Designing a nanobody against a phosphohistidine phosphatase

The target is the 14 kDa phosphohistidine phosphatase from Prymnesiophyceae, possibly one domain of it: MSVSPSLFESARAVDIDVGVFKYVLINMSDNRTLRARKLVRGYNGCEFHADVLSLATTRLVDPNITLNCVGGGRINHDAEHKKIHIYGYSQGFGRADHASATELCREAFGADYTLTWSDEGY

The starting nanobody, numbered sequentially along its chain, is: QVQLVESGGGSVQAGGSLRLSCAASGNIYRILIMGWFRQAPGKEREGVAALIPGDGSTYYADSVKGRFTVSLDNAKNTVYLQMNSLKPEDTALYYCAATAMTRDPSTGRLVVPFYWGQGTQVTVSA

Computed backbone of the complex, before any changes:
């Protein structure tokens, strides 16, 4: 018998590319403990927010985990100048809570990043 | 509403084979994951196998690796579980399960519910 860390505990809170891309905010629930946490996922080359969720799902498969998309938008990640701007909405999933996504990014990227968000835009 | 309907359960002797089917129907925008769980008497439900239609990735419980194969017929939205070299400890109620994107009819928004089938019994005699 071995004990591996569950995906609930080990999944990165933020997994995003560099550039301008669609993102989704995911609520990940652990079916055994009923705990939940939020994840930010965004990738270049995804035409729709549903594509972002589909791609993120390939990295988040666990029989004890349930994923729910709780909105989306767009991220401008300028890694050269250490800036992240989170804005817009998803036509399919609705607007994400950008303040929550921004806080997760602040924790993931650290104090030398400038982070902003807006409910405006697309 | 999405429905999952299992079939193919039954009784076999140890060493035998069975093939389970699960057809998904209803207002589905996109299936993210389909798979199989099982529950033996007196035990908790456990994951058996899963398939991601988007890229064809598959996952198996250690107890079934090399004996069970999950596959998908995209045209029919049907996942299969081919169970070979069956053992008495494989005896269980087998449930199909899926995570699928659907549209909420009251809001028009996409939501991602989790769906269960009714289960199909597999019994393996020594």
């Amino acid at each position: 018998m071995s004990v591996s860390p569950s995906l609930f505990e080990s999944a990165r809170a933020v997994d995003i590319d560099v550039g301008v891309f669609k993102y989704v905010l995911i609520n990940m629930s652990d079916n055994r403990t009923l705990r939940a946490r939020k994840l930010v996922r965004g990738y270049n080359g995804c035409e729709f927010h549903a594509d972002v969720l589909s791609l993120a799902t390939t990295r988040l498969v666990d029989p004890n985990i349930t994923l729910n998309c709780v909105g989306g938008g767009r991220i401008n990640h300028d890694a050269e100048h250490k800036k992240i701007h989170i804005y817009g909405y998803s036509q399919g999933f609705g607007r994400a809570d950008h303040a929550s996504a921004t806080e997760l990014c602040r924790e993931a990227f650290g104090a030398d990043y400038t982070l902003t968000w807006s409910d405006e835009g697309y | 509403q999405v429905q999952l309907v299992e079939s193919g359960g039954g009784s076999v002797q140890a060493g035998g084979s069975l093939r389970l089917s699960c057809a998904a129907s209803g207002n589905i925008y996109r299936i993210l994951i389909m798979g199989w769980f099982r529950q033996a008497p007196g035990k908790e439900r456990e994951g058996v196998a899963a398939l991601i239609p988007g890229d064809g990735s598959t996952y198996y419980a250690d107890s079934v690796k090399g004996r069970f194969t999950v596959s998908l017929d995209n045209a029919k939205n049907t996942v299969y579980l081919q169970m070979n070299s069956l053992k008495p400890e494989d005896t269980a109620l087998y449930y199909c399960a899926a995570t699928a994107m659907t549209r909420d009819p009251s809001t028009g928004r996409l939501v991602v519910p989790f769906y269960w089938g009714q289960g199909t019994q597999v019994t393996v005699s020594a």

All structures here are computer models, and every binding outcome is predicted from them rather than measured.

The first trial makes two substitutions, P53T in CDR2 and F114G in CDR3, in the template (the best design so far, here the starting one). Neither Pro53 nor Phe114 has a steady contact with the target. The variant is expected to be a much weaker binder. It has no reliable binding pose, which lost contacts cannot explain, though either change could disturb a loop's shape.

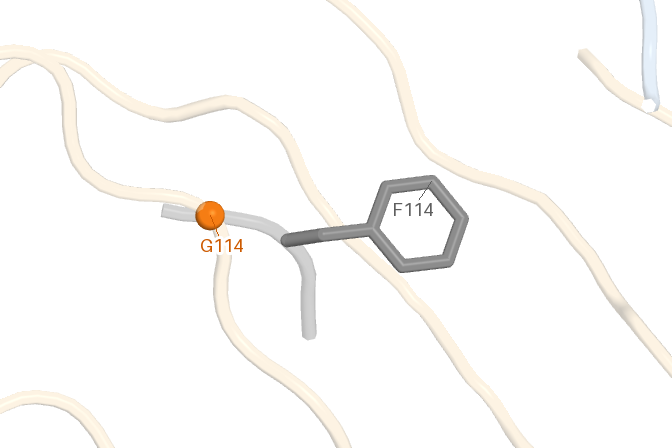
The F114G site, with no target residue near enough to draw; in close-ups the old side chain is gray, the new one orange and target residues blue. Each close-up shows one of several predicted models, with close polar atoms joined by dashes; a bond that most other predictions lack is treated as absent in the text.

Trial 2 changes only Phe114, which makes no lasting target contact, through F114N. A much weaker binder is expected, and the model finds no dependable pose. Since both glycine and asparagine accompany large losses here, the aromatic ring may support CDR3 from within the nanobody.

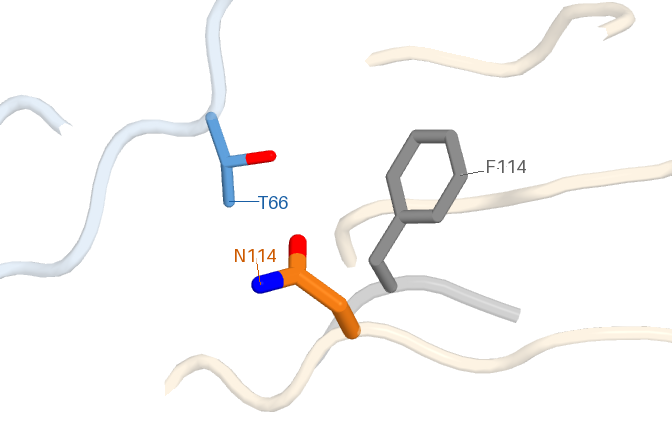
F114N, shown with target Thr66.

Trial 3 combines D55S in CDR2 with L110W in CDR3. Asp55 rests against target Thr58, while Leu110 lies on target Gly92 and Phe93 and forms a backbone-to-backbone hydrogen bond with Gly92. This design is expected to be a weaker binder. Its placement is uncertain. Tryptophan may fit poorly where leucine sat, but the two substitutions cannot be judged separately.

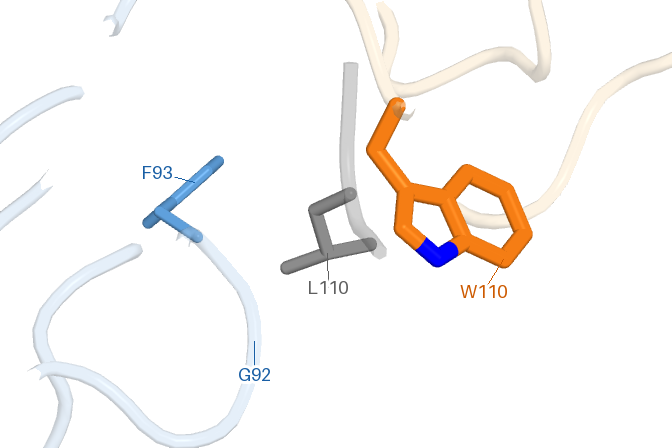
L110W beside target Gly92 and Phe93.

Trial 4 pairs R30Q with D55A. In CDR1, Arg30 forms a salt bridge with target Asp51, hydrogen-bonds to target Ser54 and the backbone of target Ala50, and also leans on that alanine. Asp55 touches target Thr58. The expected result is a far weaker binder, with no trustworthy pose. Neutral glutamine cannot keep the salt bridge, a plausible cause, although D55A may contribute.

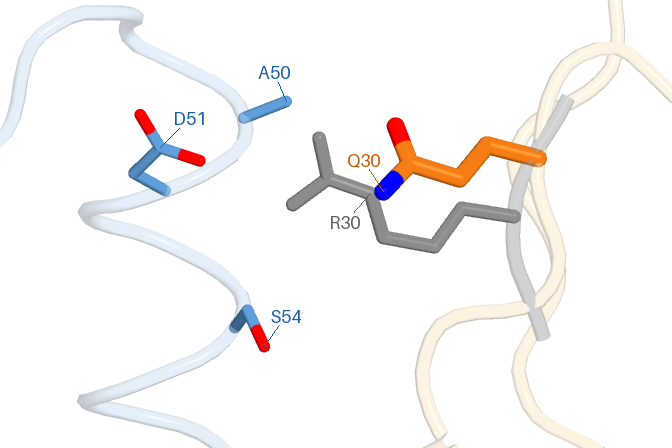
R30Q with target Ala50, Asp51 and Ser54.

In trial 5 the substitutions are L32K and L110I. Leu32 of CDR1 sits against Leu53 and Ser54 on a target helix, and Leu110 covers target Gly92 and Phe93. The pair is expected to give a much weaker binder. No convincing complex emerges. Lysine brings a charge to a partly hydrophobic contact, and isoleucine branches closer to the backbone than leucine, so either could spoil the fit.

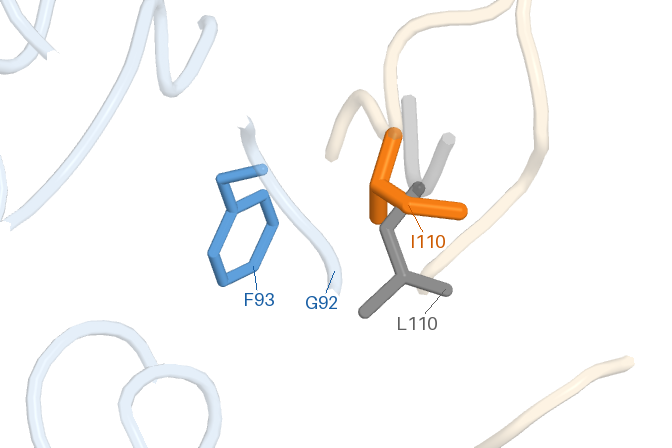
L110I next to target Gly92 and Phe93.

Trial 6 introduces I52R and L110D. Ile52 of CDR2 contacts target Thr58 and Val61, while Leu110 meets target Gly92 and Phe93. Here the variant is expected to be a far weaker binder, and its pose is unresolved. Both substitutions replace a hydrophobic contact with a charged group, which is probably costly to shield from water.

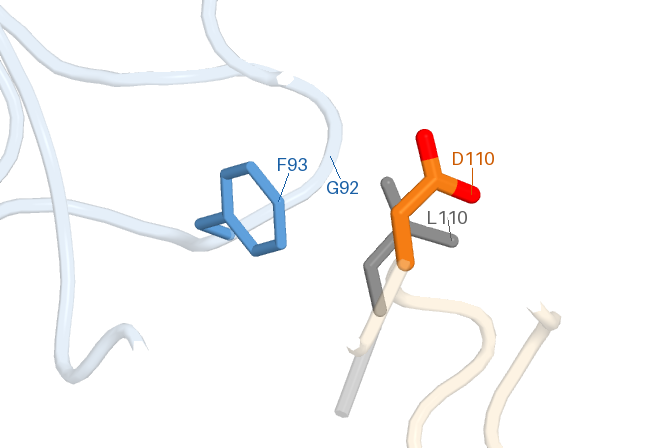
L110D with target Gly92 and Phe93.

Trial 7 tests Y29L alone, at a CDR1 tyrosine that only grazes target Ala50. The design is expected to be a much weaker binder. The model cannot place it reliably, and so small a contact hardly accounts for that. The ring may instead help shape the loop that presents Arg30 and Leu32.

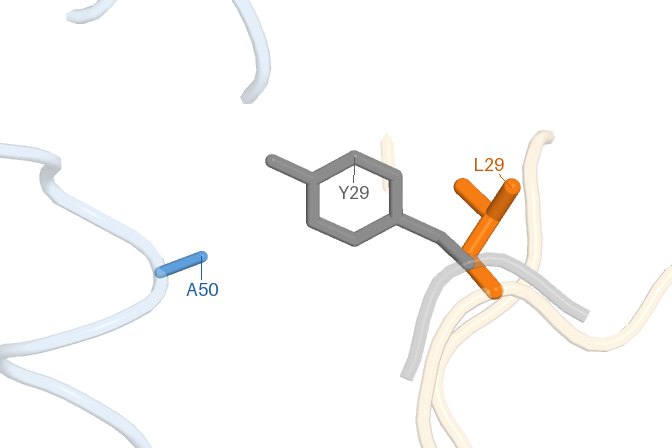
Y29L near target Ala50.

Trial 8 alters neighbors in CDR2 with G54S and D55G. Gly54 has no steady target contact, and Asp55 lies against target Thr58. This variant is expected to be a stronger binder and becomes the template. The binder's new Ser54 brushes target Ser54 and Thr58, while Gly55 makes no lasting contact. Moving the flexible glycine along by one position may suit the turn better, though neither substitution can be credited alone. Asp55's contact appears dispensable.

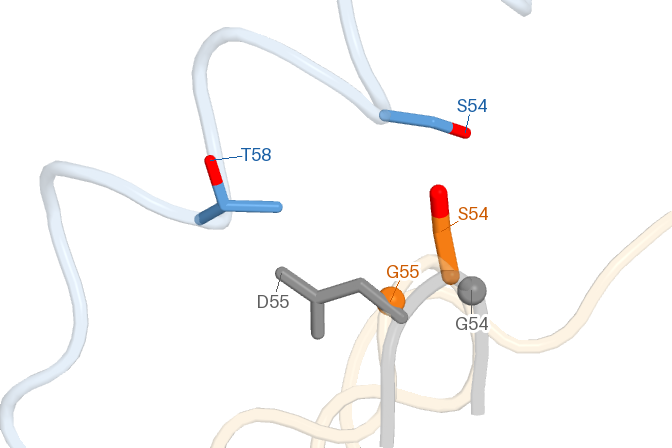
G54S and D55G with target Ser54 and Thr58.

Trial 9 makes I52P. In the current template, Ile52 touches target Thr57, Thr58 and Val61. A stronger binder is expected, so the proline is carried forward. Pro52 keeps Thr58 and Val61 but gives up Thr57, and the binder's Ile33 gains a contact with Val61. The compact, nonpolar ring may steady CDR2 while letting Ile33 settle against the target.

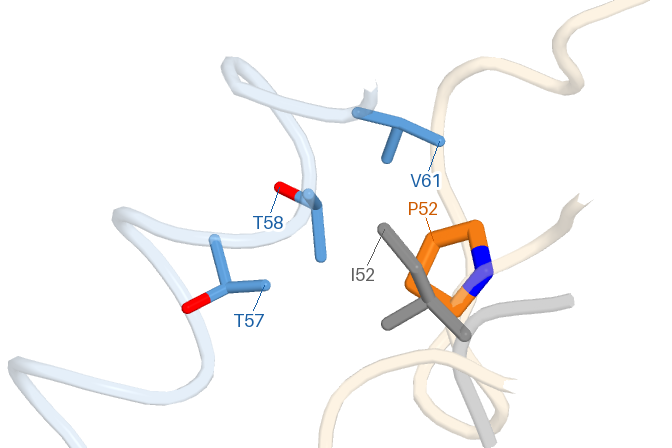
I52P among target Thr57, Thr58 and Val61.

Trial 10 combines I33L and P52G. Ile33 of CDR1 rests on target Thr57 and Val61, and Pro52 on target Thr58 and Val61. The variant is expected to be a weaker binder. Leu33 retains only Val61, which Gly52 scarcely reaches. Elsewhere, the binder's Ala50 now meets target Pro63, and its Pro53 meets target Thr57 and Thr58. These new contacts apparently do not make up for looser packing at positions 33 and 52.

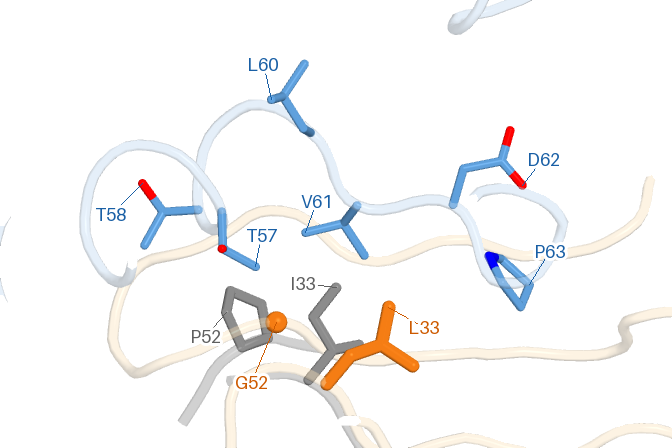
I33L and P52G with target Thr57, Thr58, Leu60, Val61, Asp62 and Pro63.

Trial 11 brings together I33S and L110E. Ile33 contacts target Thr57 and Val61, and Leu110 lies on target Gly92 and Phe93. Together they are expected to yield a much weaker binder, for which no credible pose is found. Small, polar serine and charged glutamate probably strip hydrophobic packing from two separate parts of the interface.

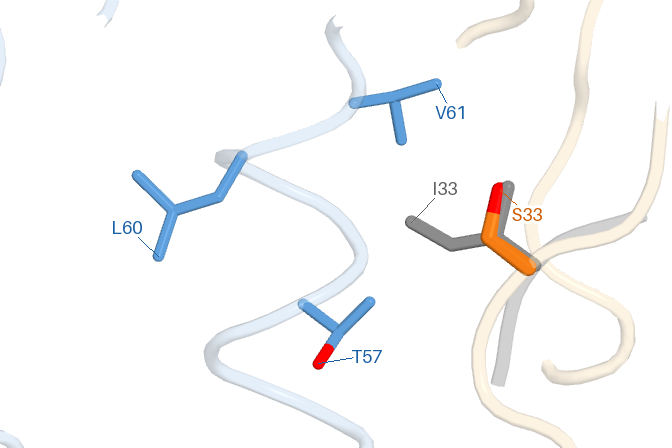
I33S, with the variant overlaid on the template's pose, beside target Thr57, Leu60 and Val61.

Trial 12 is the single substitution Y59R in CDR2, where the template's Tyr59 lies against target Pro63. It is expected to make a far weaker binder. The nanobody shifts on the target, and Arg59 contacts Val61 instead. Aromatic rings stack well on proline, and a flexible, charged side chain seems a poor replacement on this nonpolar loop.

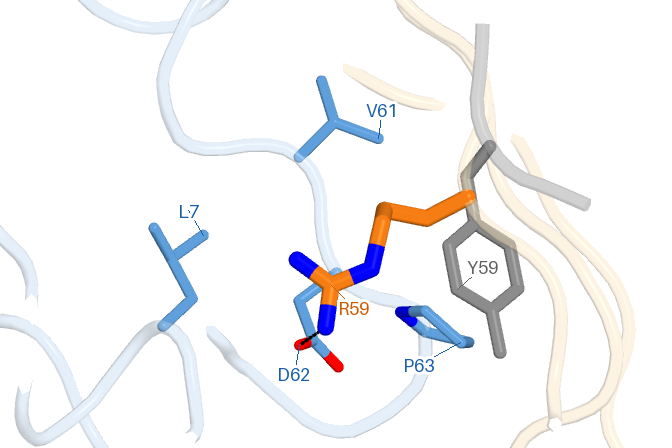
Y59R with target Leu7, Val61, Asp62 and Pro63.

Trial 13 couples P53T in CDR2 with T102I in CDR3. Neither original residue touches the template's target surface steadily. The design is expected to be a stronger binder and takes over as the template. Thr53 and Ile102 make no steady contacts either, so any benefit, from one or both, is presumably indirect. P53T also appeared in trial 1, which suggests that F114G drove that loss, although CDR2 has changed since.

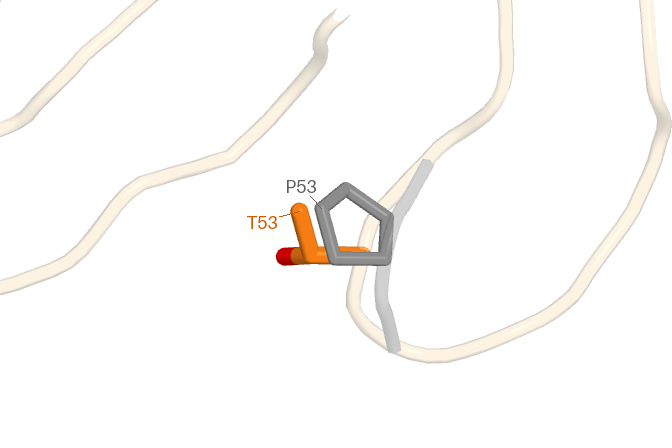
The P53T site, with no target residue close enough to draw.

Trial 14 makes R30L and V112W. Arg30 holds its salt bridge to target Asp51 and its hydrogen bonds to target Ala50 and Ser54. Val112 of CDR3 lightly touches target Leu53, Leu67, Asn68, Cys69 and Phe93. The expectation is a much weaker binder, and no reliable pose appears. Leucine, like glutamine earlier, lacks arginine's charge, and tryptophan may crowd the space around Val112. Either could be responsible.

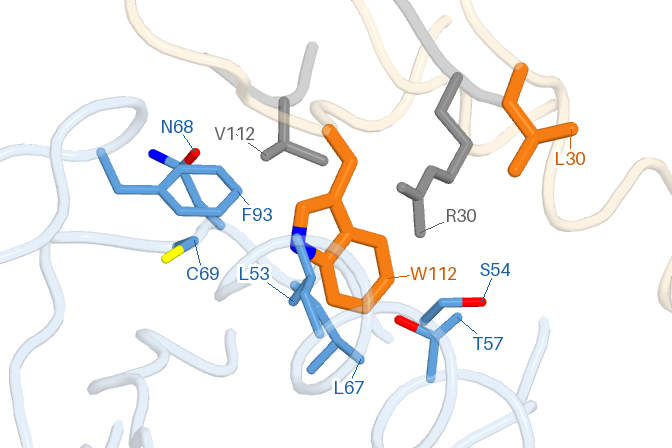
V112W and R30L with target Leu53, Ser54, Thr57, Leu67, Asn68, Cys69 and Phe93.

Trial 15 pairs S54E with R109Q. The binder's Ser54 grazes target Ser54 and Thr58, while Arg109 of CDR3 skims target Gly92, Phe93 and Gly94. This variant is expected to be a far weaker binder. Glu54 has no steady contact, and Gln109 hydrogen-bonds to target Asn68. The light contacts lost do not readily explain so large a drop. Both substitutions make the binder more negative, which might be unfavorable near target Asp51.

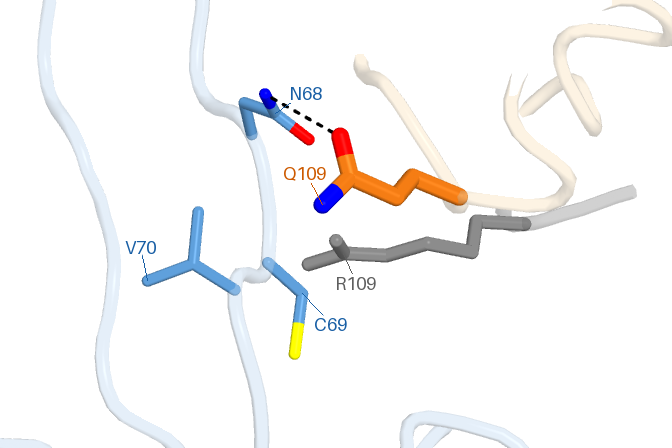
R109Q, with the template overlaid on the variant's pose, beside target Asn68, Cys69 and Val70.

The best design overall comes from trial 13 and carries I52P, P53T, G54S, D55G and T102I. It has a confidently modeled interface and is expected to be a much stronger binder than the starting nanobody.

Its sequence is: QVQLVESGGGSVQAGGSLRLSCAASGNIYRILIMGWFRQAPGKEREGVAALPTSGGSTYYADSVKGRFTVSLDNAKNTVYLQMNSLKPEDTALYYCAATAMIRDPSTGRLVVPFYWGQGTQVTVSA

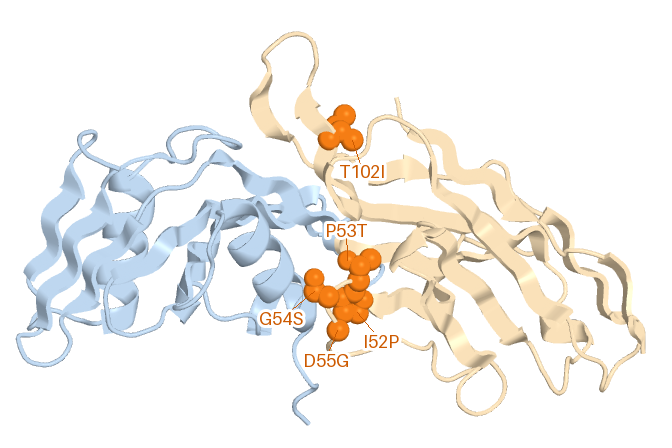
The whole final complex, with the target pale blue, the binder pale orange and side chains that differ from the start as orange spheres.

For this target, the predictions favor one charged anchor among mostly nonpolar contacts. The anchor is the binder's Arg30, which engages target Ala50, Asp51 and Ser54. Along the same helix and the loop after it, the binder needs hydrophobic side chains of suitable shape: Leu32 on target Leu53 and Ser54, Ile33 on Thr57 and Val61, and Pro52 on Thr58 and Val61. The aromatic Tyr59 and framework Phe37 cover target Pro63, and the binder's Ser57 makes a backbone hydrogen bond with target Thr58. From CDR3, Met101 lies on target Ala50, Leu53 and Phe93, while Leu110 sits on Gly92 and Phe93 and bonds to the Gly92 backbone. Phe37, Ser57 and Met101 were never varied, and Arg30, Leu32, Ile33 and Leu110 only in pairs of substitutions, so their individual importance is inferred.

The predictions argue against removing Arg30's charge, putting charges on the nonpolar contacts, or adding tryptophan at positions 110 and 112. They also favor keeping Tyr29 and Phe114, despite how little these touch the target. The predicted gains come from retaining the main contacts while adjusting the loops around them, chiefly positions 52 to 55 of CDR2.